Substitutions in a minibinder against SdhE

The target was the bacterial FAD assembly factor SdhE, a small protein that helps attach the flavin cofactor to succinate dehydrogenase.

Target sequence: MNTQAPEHVDDLRRRLMYQSDHRGTKEMDIILGRFARDYVPDFSAEELADYANVLQLNDVDLYNWVTGQATPPANVVTPVLRKLLDHQPFDR

The starting design was a helical minibinder of 68 residues: SKEETKKEVIEKFSDYYKEYIEFKRRRGEPVDLSIEEIIDFIDYILYLKNNLSPETTKELYELEDLLQ

Folding the sequences together gives this model.
Amino acid sequence: MNTQAPEHVDDLRRRLMYQSDHRGTKEMDIILGRFARDYVPDFSAEELADYANVLQLNDVDLYNWVTGQATPPANVVTPVLRKLLDHQPFDR
Amino acid sequence: SKEETKKEVIEKFSDYYKEYIEFKRRRGEPVDLSIEEIIDFIDYILYLKNNLSPETTKELYELEDLLQ
């Protein structure tokens, strides 16, 4: 009850892959699903934890940042969020 | 058997299964009764339904292992 065992790295990886493909809009499924397919298989445990936090961000915000319609606050940008922002404009 | 495990998963988690069918329908994705589809259903519960008890989480992983 007061202890949350850490998710096993393989289970976390599987969860983040699944969550990336099932965001709930076609655009976000494509953006995050493609990124996850390209990066998550090779993420370290630290990068997986970083990405898990990225996926907790608001999808409207993530969309606007990825598409260049807004700039994320500096204090939100992590190494994995930076990779996401650099990974793909839609038609690359 | 894997077929018996499949039936057990659907029966035990039938409320989630109704939601899963609708979820797949909204995405334009077919649902069949293949082993792979039931593994996907277990993943749906594990990864998209927050606040599962540790007991339910363990049971779902064990059922998934039996199907793999």

The site on SdhE combined a helical stretch carrying D11, R14, R15, Y18, Q19 and D21 with the loop residue H22 and the helical residue D29, so it offered aromatic rings among charged and polar groups. All structures and changes in binding described here were computed, not measured. In each trial, a script made substitutions in the best design so far, called the template.

Trial 1 made Y44A+Y61F+E64F. In the starting binder, Y44 lay against target Y18, Y61 lay against target D11, and E64 formed a salt bridge with target R14. The variant's affinity was estimated to be far lower than the template's. It could not be placed on SdhE with confidence, so its new contacts were unknown. Losing a ring and a charge pair together could plausibly account for the result.

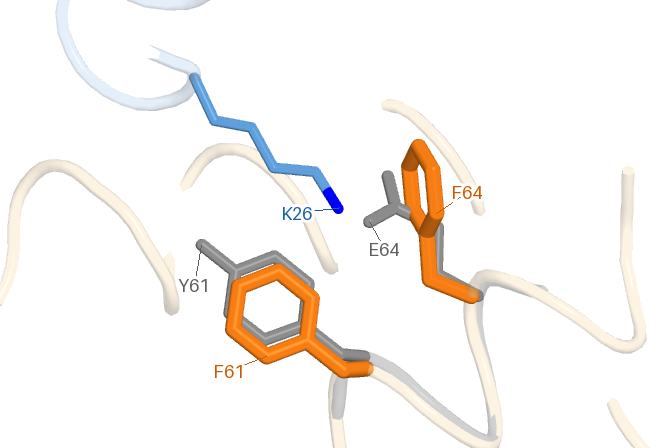
Y61F and E64F near target K26, with the old binder overlaid on the new pose, old side chains in gray, new ones in orange and target residues in blue. These views use one predicted model apiece and draw its polar contacts as dashes; the text follows the consensus of the predictions, so the two can differ.

Trial 2 made Y44L+Y47D+Q68W. Binder Y44 touched target Y18, and Q68 grazed target R14. Binder Y47 lay across target R14, R15 and Y18 and had a backbone hydrogen bond to Q19. The predicted effect on binding was detrimental. No reliable pose emerged, though a short, charged aspartate seemed a poor replacement for a ring covering so much surface.

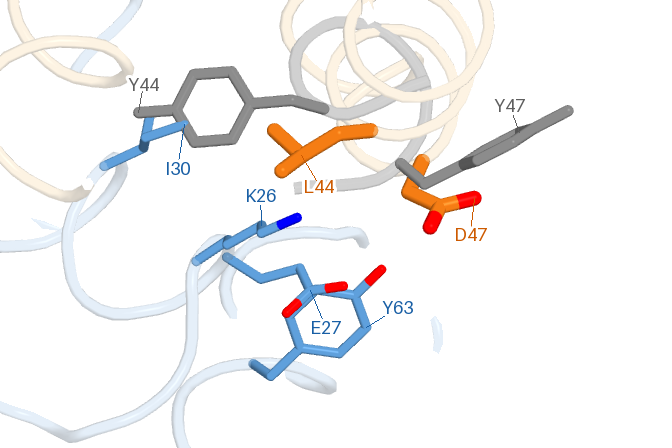
Y47D and Y44L with target K26, E27, I30 and Y63, the old binder overlaid on the new pose.

Trial 3 turned to Y44D alone, at a tyrosine resting on target Y18. It was predicted to hurt binding. The binder's placement became uncertain, perhaps because a carboxylate is costly to shield from water beside an aromatic ring.

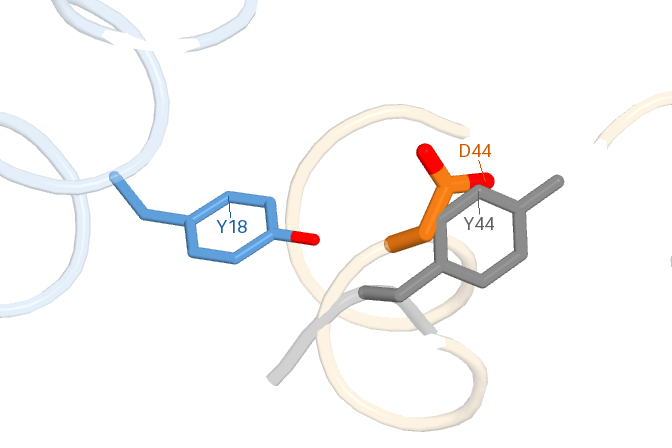
Y44D beside target Y18.

Trial 4 changed the binder by L48I, where leucine had touched target Y18 and H22. What followed in the prediction was impaired binding, with no dependable pose. Isoleucine is the same size as leucine but branches closer to the backbone, so shape probably mattered here as well as hydrophobicity.

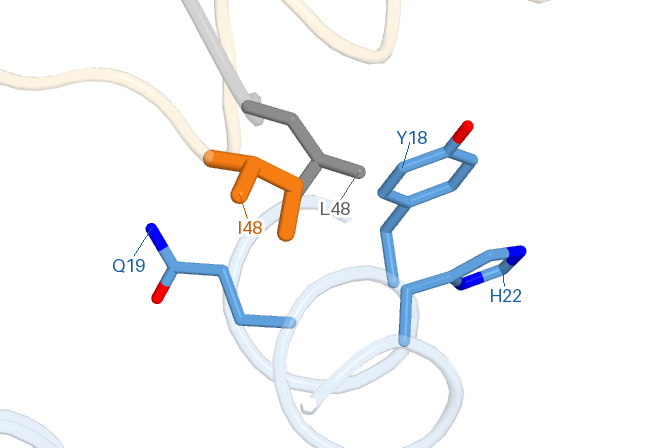
L48I with target Y18, Q19 and H22.

Trial 5 made F23Y, at a ring that sat against target H22. The model said this weakened the interface, and it left the new contacts unresolved. Tyrosine adds only a hydroxyl, which may have lacked room or a hydrogen-bonding partner.

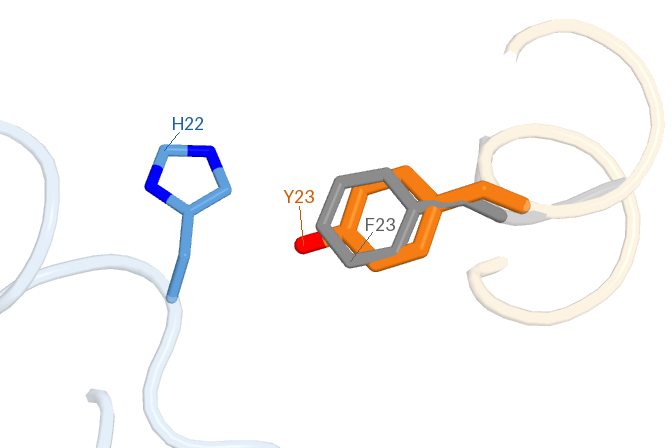
F23Y beside target H22.

Trial 6 made D43L, replacing an aspartate that paired with target R14 and touched Y18. Relative to the template, this was judged likely to be detrimental to binding. The pose was uncertain. In this background, leucine may have offered too little to repay the lost salt bridge.

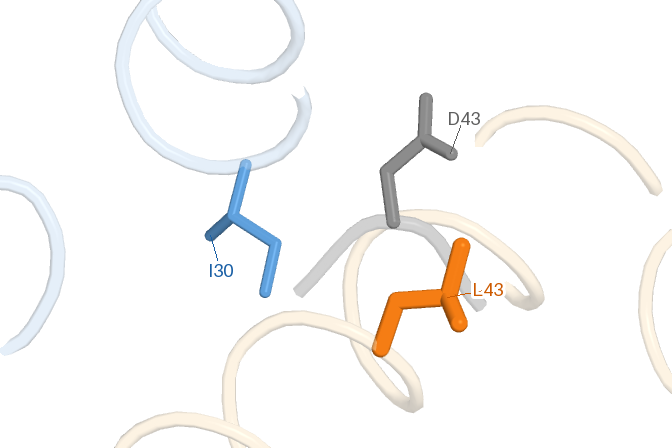
D43L with target I30, the old binder overlaid on the new pose.

Trial 7 made R27K+L48A+E64N. Binder R27 had hydrogen-bonded to the backbone of target D21, leaned on H22 and paired with D29. L48 had touched target Y18 and H22, and E64 had paired with target R14. Estimated affinity fell below the template's, and no pose was trustworthy. Lysine keeps arginine's charge without its flat hydrogen-bonding head, but the other substitutions could equally have been responsible.

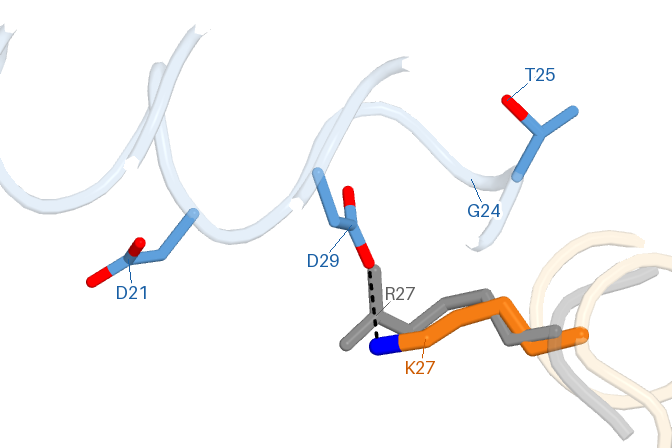
R27K with target D21, G24, T25 and D29, the old binder overlaid on the new pose.

Trial 8 made I39L+Y47L+L48E. Binder I39 only brushed target R14, whereas Y47 and L48 together covered the target from R14 to H22. The computed effect on binding was strongly detrimental. The binder found no clear placement, possibly because removing a ring and adding a charge next to it spoiled a hydrophobic patch.

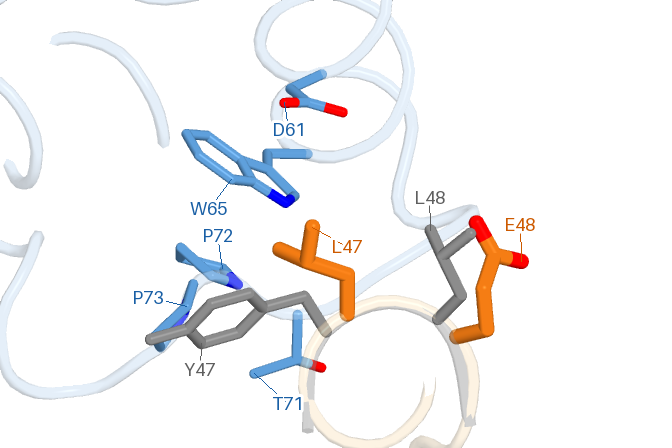
Y47L and L48E with target D61, W65, T71, P72 and P73, the old binder overlaid on the new pose.

Trial 9 brought in R27I+D43M+Y47W. Binder R27 and D43 had formed salt bridges with target D29 and R14 respectively, and Y47 had covered target R14, R15 and Y18. The combination was predicted to hurt binding badly, and its contacts could not be assigned. The lost charges or tryptophan's bulk might have been the cause.

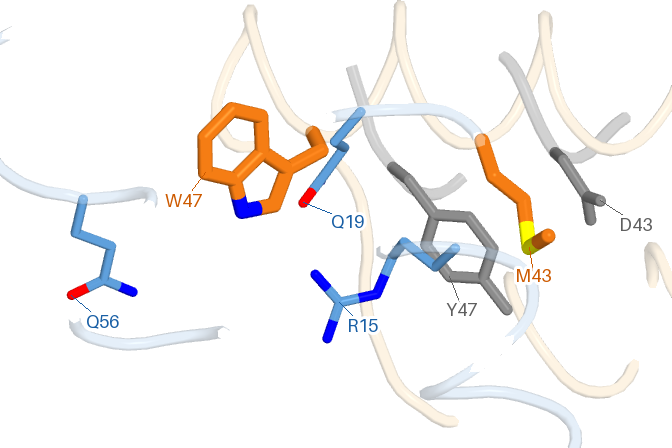
Y47W and D43M with target R15, Q19 and Q56, the old binder overlaid on the new pose.

Trial 10 changed the binder by S14P, at a serine in its second helix with no lasting target contact. The predicted consequence was enhanced binding, and this variant became the template. Proline made no consistent contact either, so the interface did not explain the gain. Its ring restricts the backbone, which might have adjusted how the helix sat.

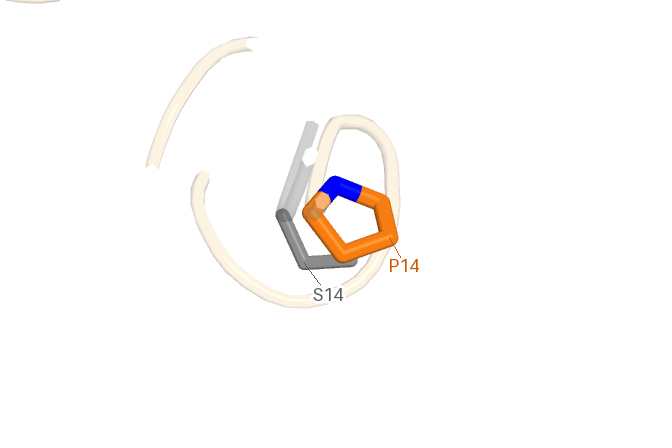
S14P, with no target residue near enough to be drawn.

Trial 11 made Y44V+L48H+P54L. In the new template, Y44 only skimmed target Y18, L48 touched target Y18 and H22, and P54 had no regular partner on SdhE. According to the model, the interface was greatly weakened, with no reliable pose. A polar histidine may have suited position 48 poorly, though its effect was not isolated.

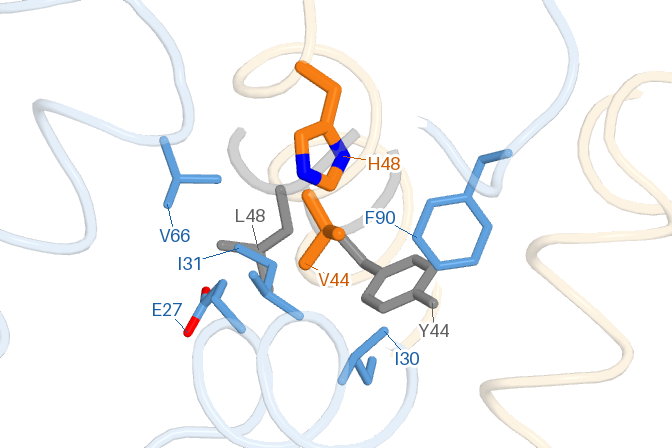
L48H and Y44V with target E27, I30, I31, V66 and F90, the old binder overlaid on the new pose.

Trial 12 made R27Q+D40L+L48W. Binder R27 engaged target D21, H22 and D29, D40 hydrogen-bonded to target Y18, and L48 lay against target Y18 and H22. The set was expected to be highly detrimental to binding. Its placement was unresolved. Glutamine cannot form a salt bridge, leucine's side chain cannot hydrogen-bond, and tryptophan needs extra room, so each could have contributed.

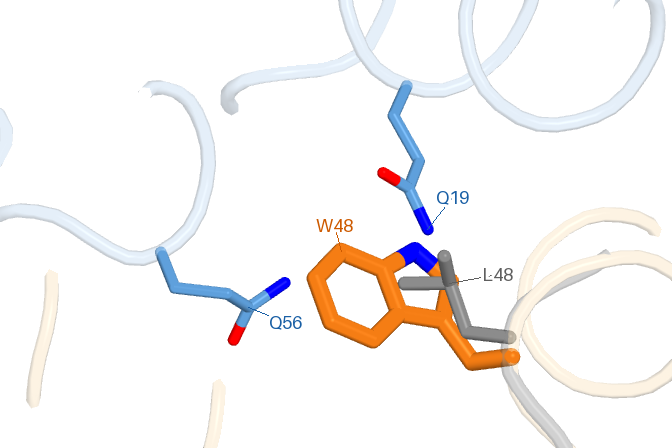
L48W with target Q19 and Q56, the old binder overlaid on the new pose.

Trial 13 made D43L+L48M+T57K. Binder D43 paired with target R14 and touched Y18, L48 touched target Y18 and H22, and T57 had no stable target contact. Affinity was estimated to be far higher than the template's, and all three substitutions were carried forward. L43 gave up the salt bridge but stayed on Y18, M48 reached target Q19 as well as Y18 and H22, and K57 found no regular partner. Binder Y47 also gained hydrogen bonds to target D11 and R14, and packing against D11.

D43L alone had been unfavorable in trial 6, so its surroundings evidently mattered. Flexible methionine may have let the helix settle differently, but no variant separated its role from those of K57 and the inherited P14.

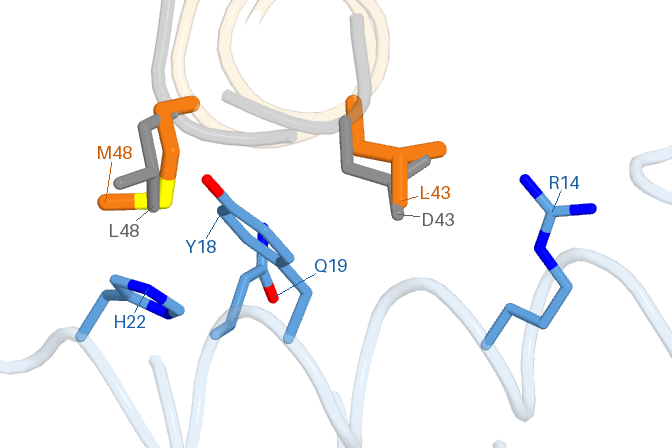
L48M and D43L with target R14, Y18, Q19 and H22.

Trial 14 made Y47F+P54A+K58E. Besides its packing, binder Y47 now hydrogen-bonded to target D11 and R14, while P54 and K58 lightly touched target Q4 and M1 respectively. The predicted effect on binding was severely detrimental. F47 kept the packing on R14, R15 and Y18 and the backbone bond to Q19, but lost D11 and the hydrogen bond to R14. A54 and E58 made no lasting contact, and binder Y61 lost a hydrogen bond to D11. The missing hydroxyl was one possible cause, but so were the substitutions in the fourth helix.

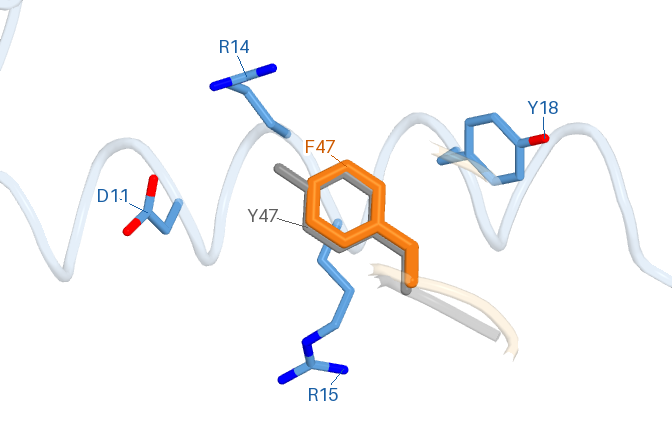
Y47F with target D11, R14, R15 and Y18.

Trial 15 took up D40N+Y47I+E64S. Binder D40 bonded to target Y18, Y47 spanned the target helix from D11 to Q19, and E64 paired with target R14. In the prediction, this hurt binding greatly and left no credible pose. Losing the ring along with both acidic groups probably removed too much of what matched that arginine-rich helix.

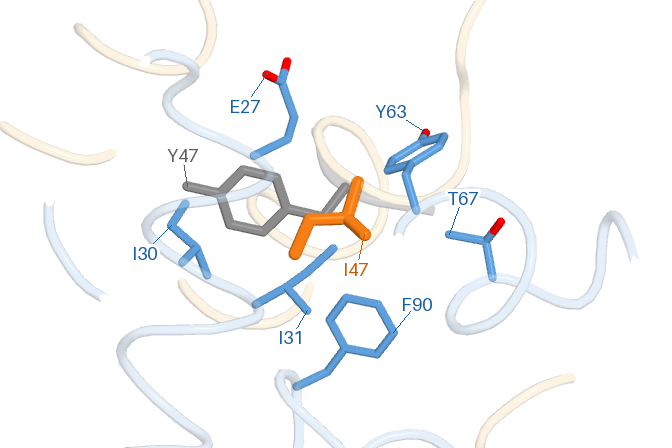
Y47I with target E27, I30, I31, Y63, T67 and F90, the old binder overlaid on the new pose.

Trial 16 changed the binder by L43G+M48L+E64R. L43 had rested on target Y18, M48 on target Y18, Q19 and H22, and E64 had paired with target R14. A large impairment of modelled binding followed. G43 scarcely reached Y18, while L48 kept methionine's partners. R64 formed a salt bridge with target D11 but pressed against the like-charged R14, and binder Y47 lost its hydrogen bond to R14. Repulsion, lost packing and glycine's tendency to loosen helices may have outweighed the new charge pair.

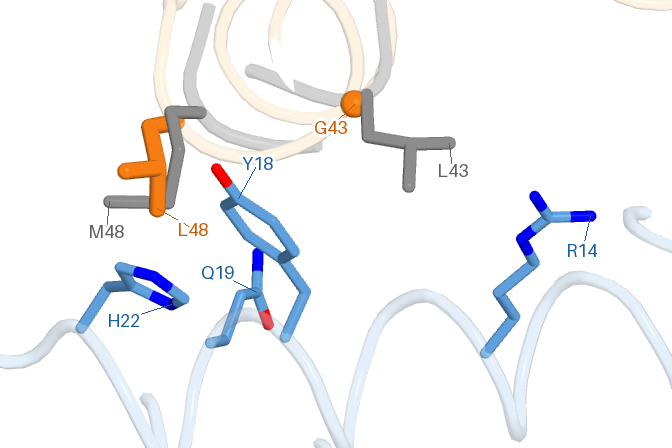
M48L and L43G with target R14, Y18, Q19 and H22.

Trial 17 made L43E+E55D+D65E. Of the old binder residues, only L43 consistently touched the target, at Y18. The model indicated a much weaker interface. E43 kept that contact and restored a salt bridge to target R14, while D55 and E65 made no regular contact. However, binder Y47 lost target D11, and M48 lost target Q19. The salt bridge may have come at the expense of the neighboring fit, although indirect effects of the other substitutions remained possible.

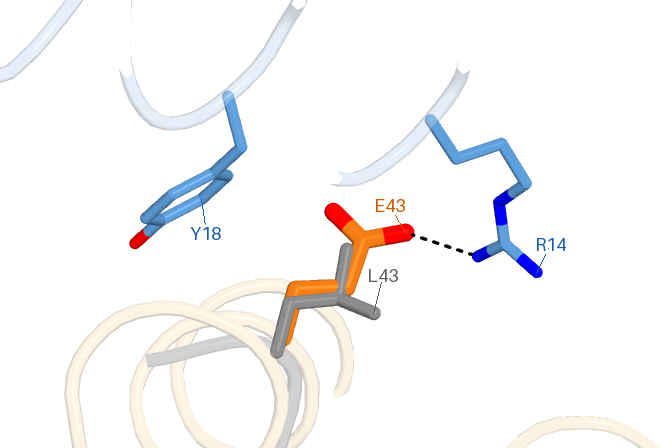
L43E with target R14 and Y18.

Trial 18 made F23V+R27K+E64V. Binder F23 and R27 both lay against target H22, R27 also held target D21 and D29, and E64 paired with target R14. Relative to the template, this was predicted to be very detrimental to binding. No pose could be trusted, plausibly because both ends of the interface were disturbed at once.

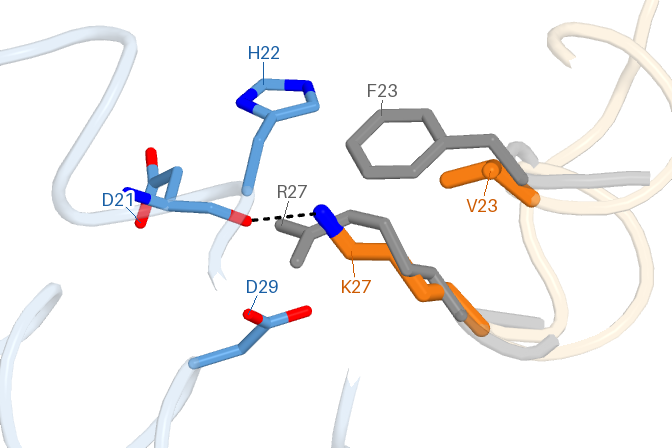
R27K and F23V with target D21, H22 and D29, the old binder overlaid on the new pose.

Trial 19 made Y17R+Y47F+N50D. Binder Y17 and N50 had no persistent target contacts, while Y47 lay along the target helix and hydrogen-bonded to D11 and R14. The variant's affinity was estimated to be higher than the template's, and it was kept. F47 retained packing on target R14, R15 and Y18 and the backbone bond to Q19, but gave up D11 and the hydrogen bond to R14. Binder M48 lost target H22, and R17 and D50 gained no regular partners, so the contacts did not explain the improvement. Because Y47F appeared both here and in trial 14, the hydroxyl seemed dispensable in at least one setting, and the accompanying substitutions probably decided the difference.

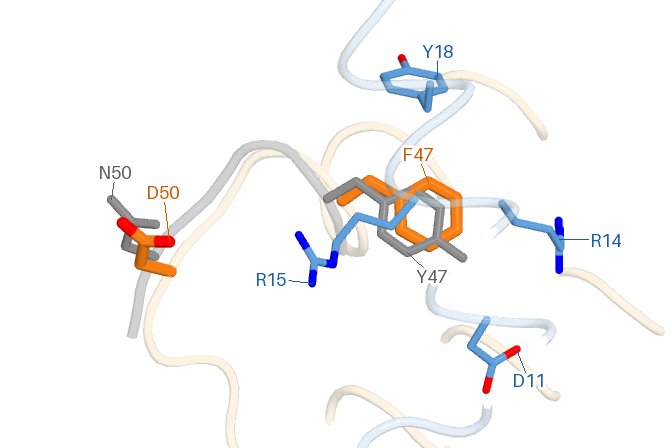
Y47F and N50D with target D11, R14, R15 and Y18.

The best design overall came from trial 19 and carried S14P+Y17R+D43L+Y47F+L48M+N50D+T57K. Its interface was modelled with confidence, and it was predicted to bind far better than the starting design.

Final sequence: SKEETKKEVIEKFPDYRKEYIEFKRRRGEPVDLSIEEIIDFILYILFMKDNLSPETKKELYELEDLLQ

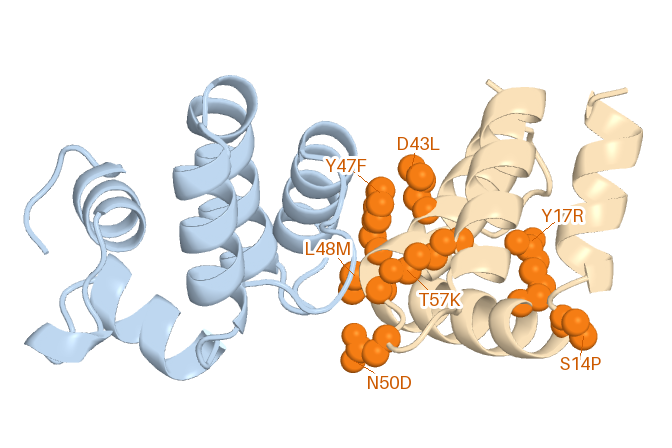
The whole final complex, with the target in pale blue, the binder in pale orange and side chains that differ from the start as orange spheres.

The predictions favored a binder that surrounded target Y18 with well-fitted, mostly hydrophobic side chains from its third helix. That meant phenylalanine or tyrosine at binder position 47, lying across target R14, R15 and Y18, with methionine at 48 and leucine at 43, a pair that succeeded as part of a combination. Binder D40 supplied a hydrogen bond to Y18, and tyrosine was preferred to aspartate at 44. At one end of this patch, the favored designs kept binder F23 against target H22 and R27 reaching target D21 and D29. At the other, they kept binder E64 paired with target R14 and Y61 against target D11.

The predictions disfavored a hydroxyl on binder F23 and branching near the backbone at 48. They also disfavored every combination that replaced R27 or E64, put a nonaromatic residue or tryptophan at 47, or put a tiny, polar or very bulky residue at 48. An added salt bridge was no guarantee of better predicted binding, and positions outside the interface, such as binder 14, could matter in ways the contacts did not reveal.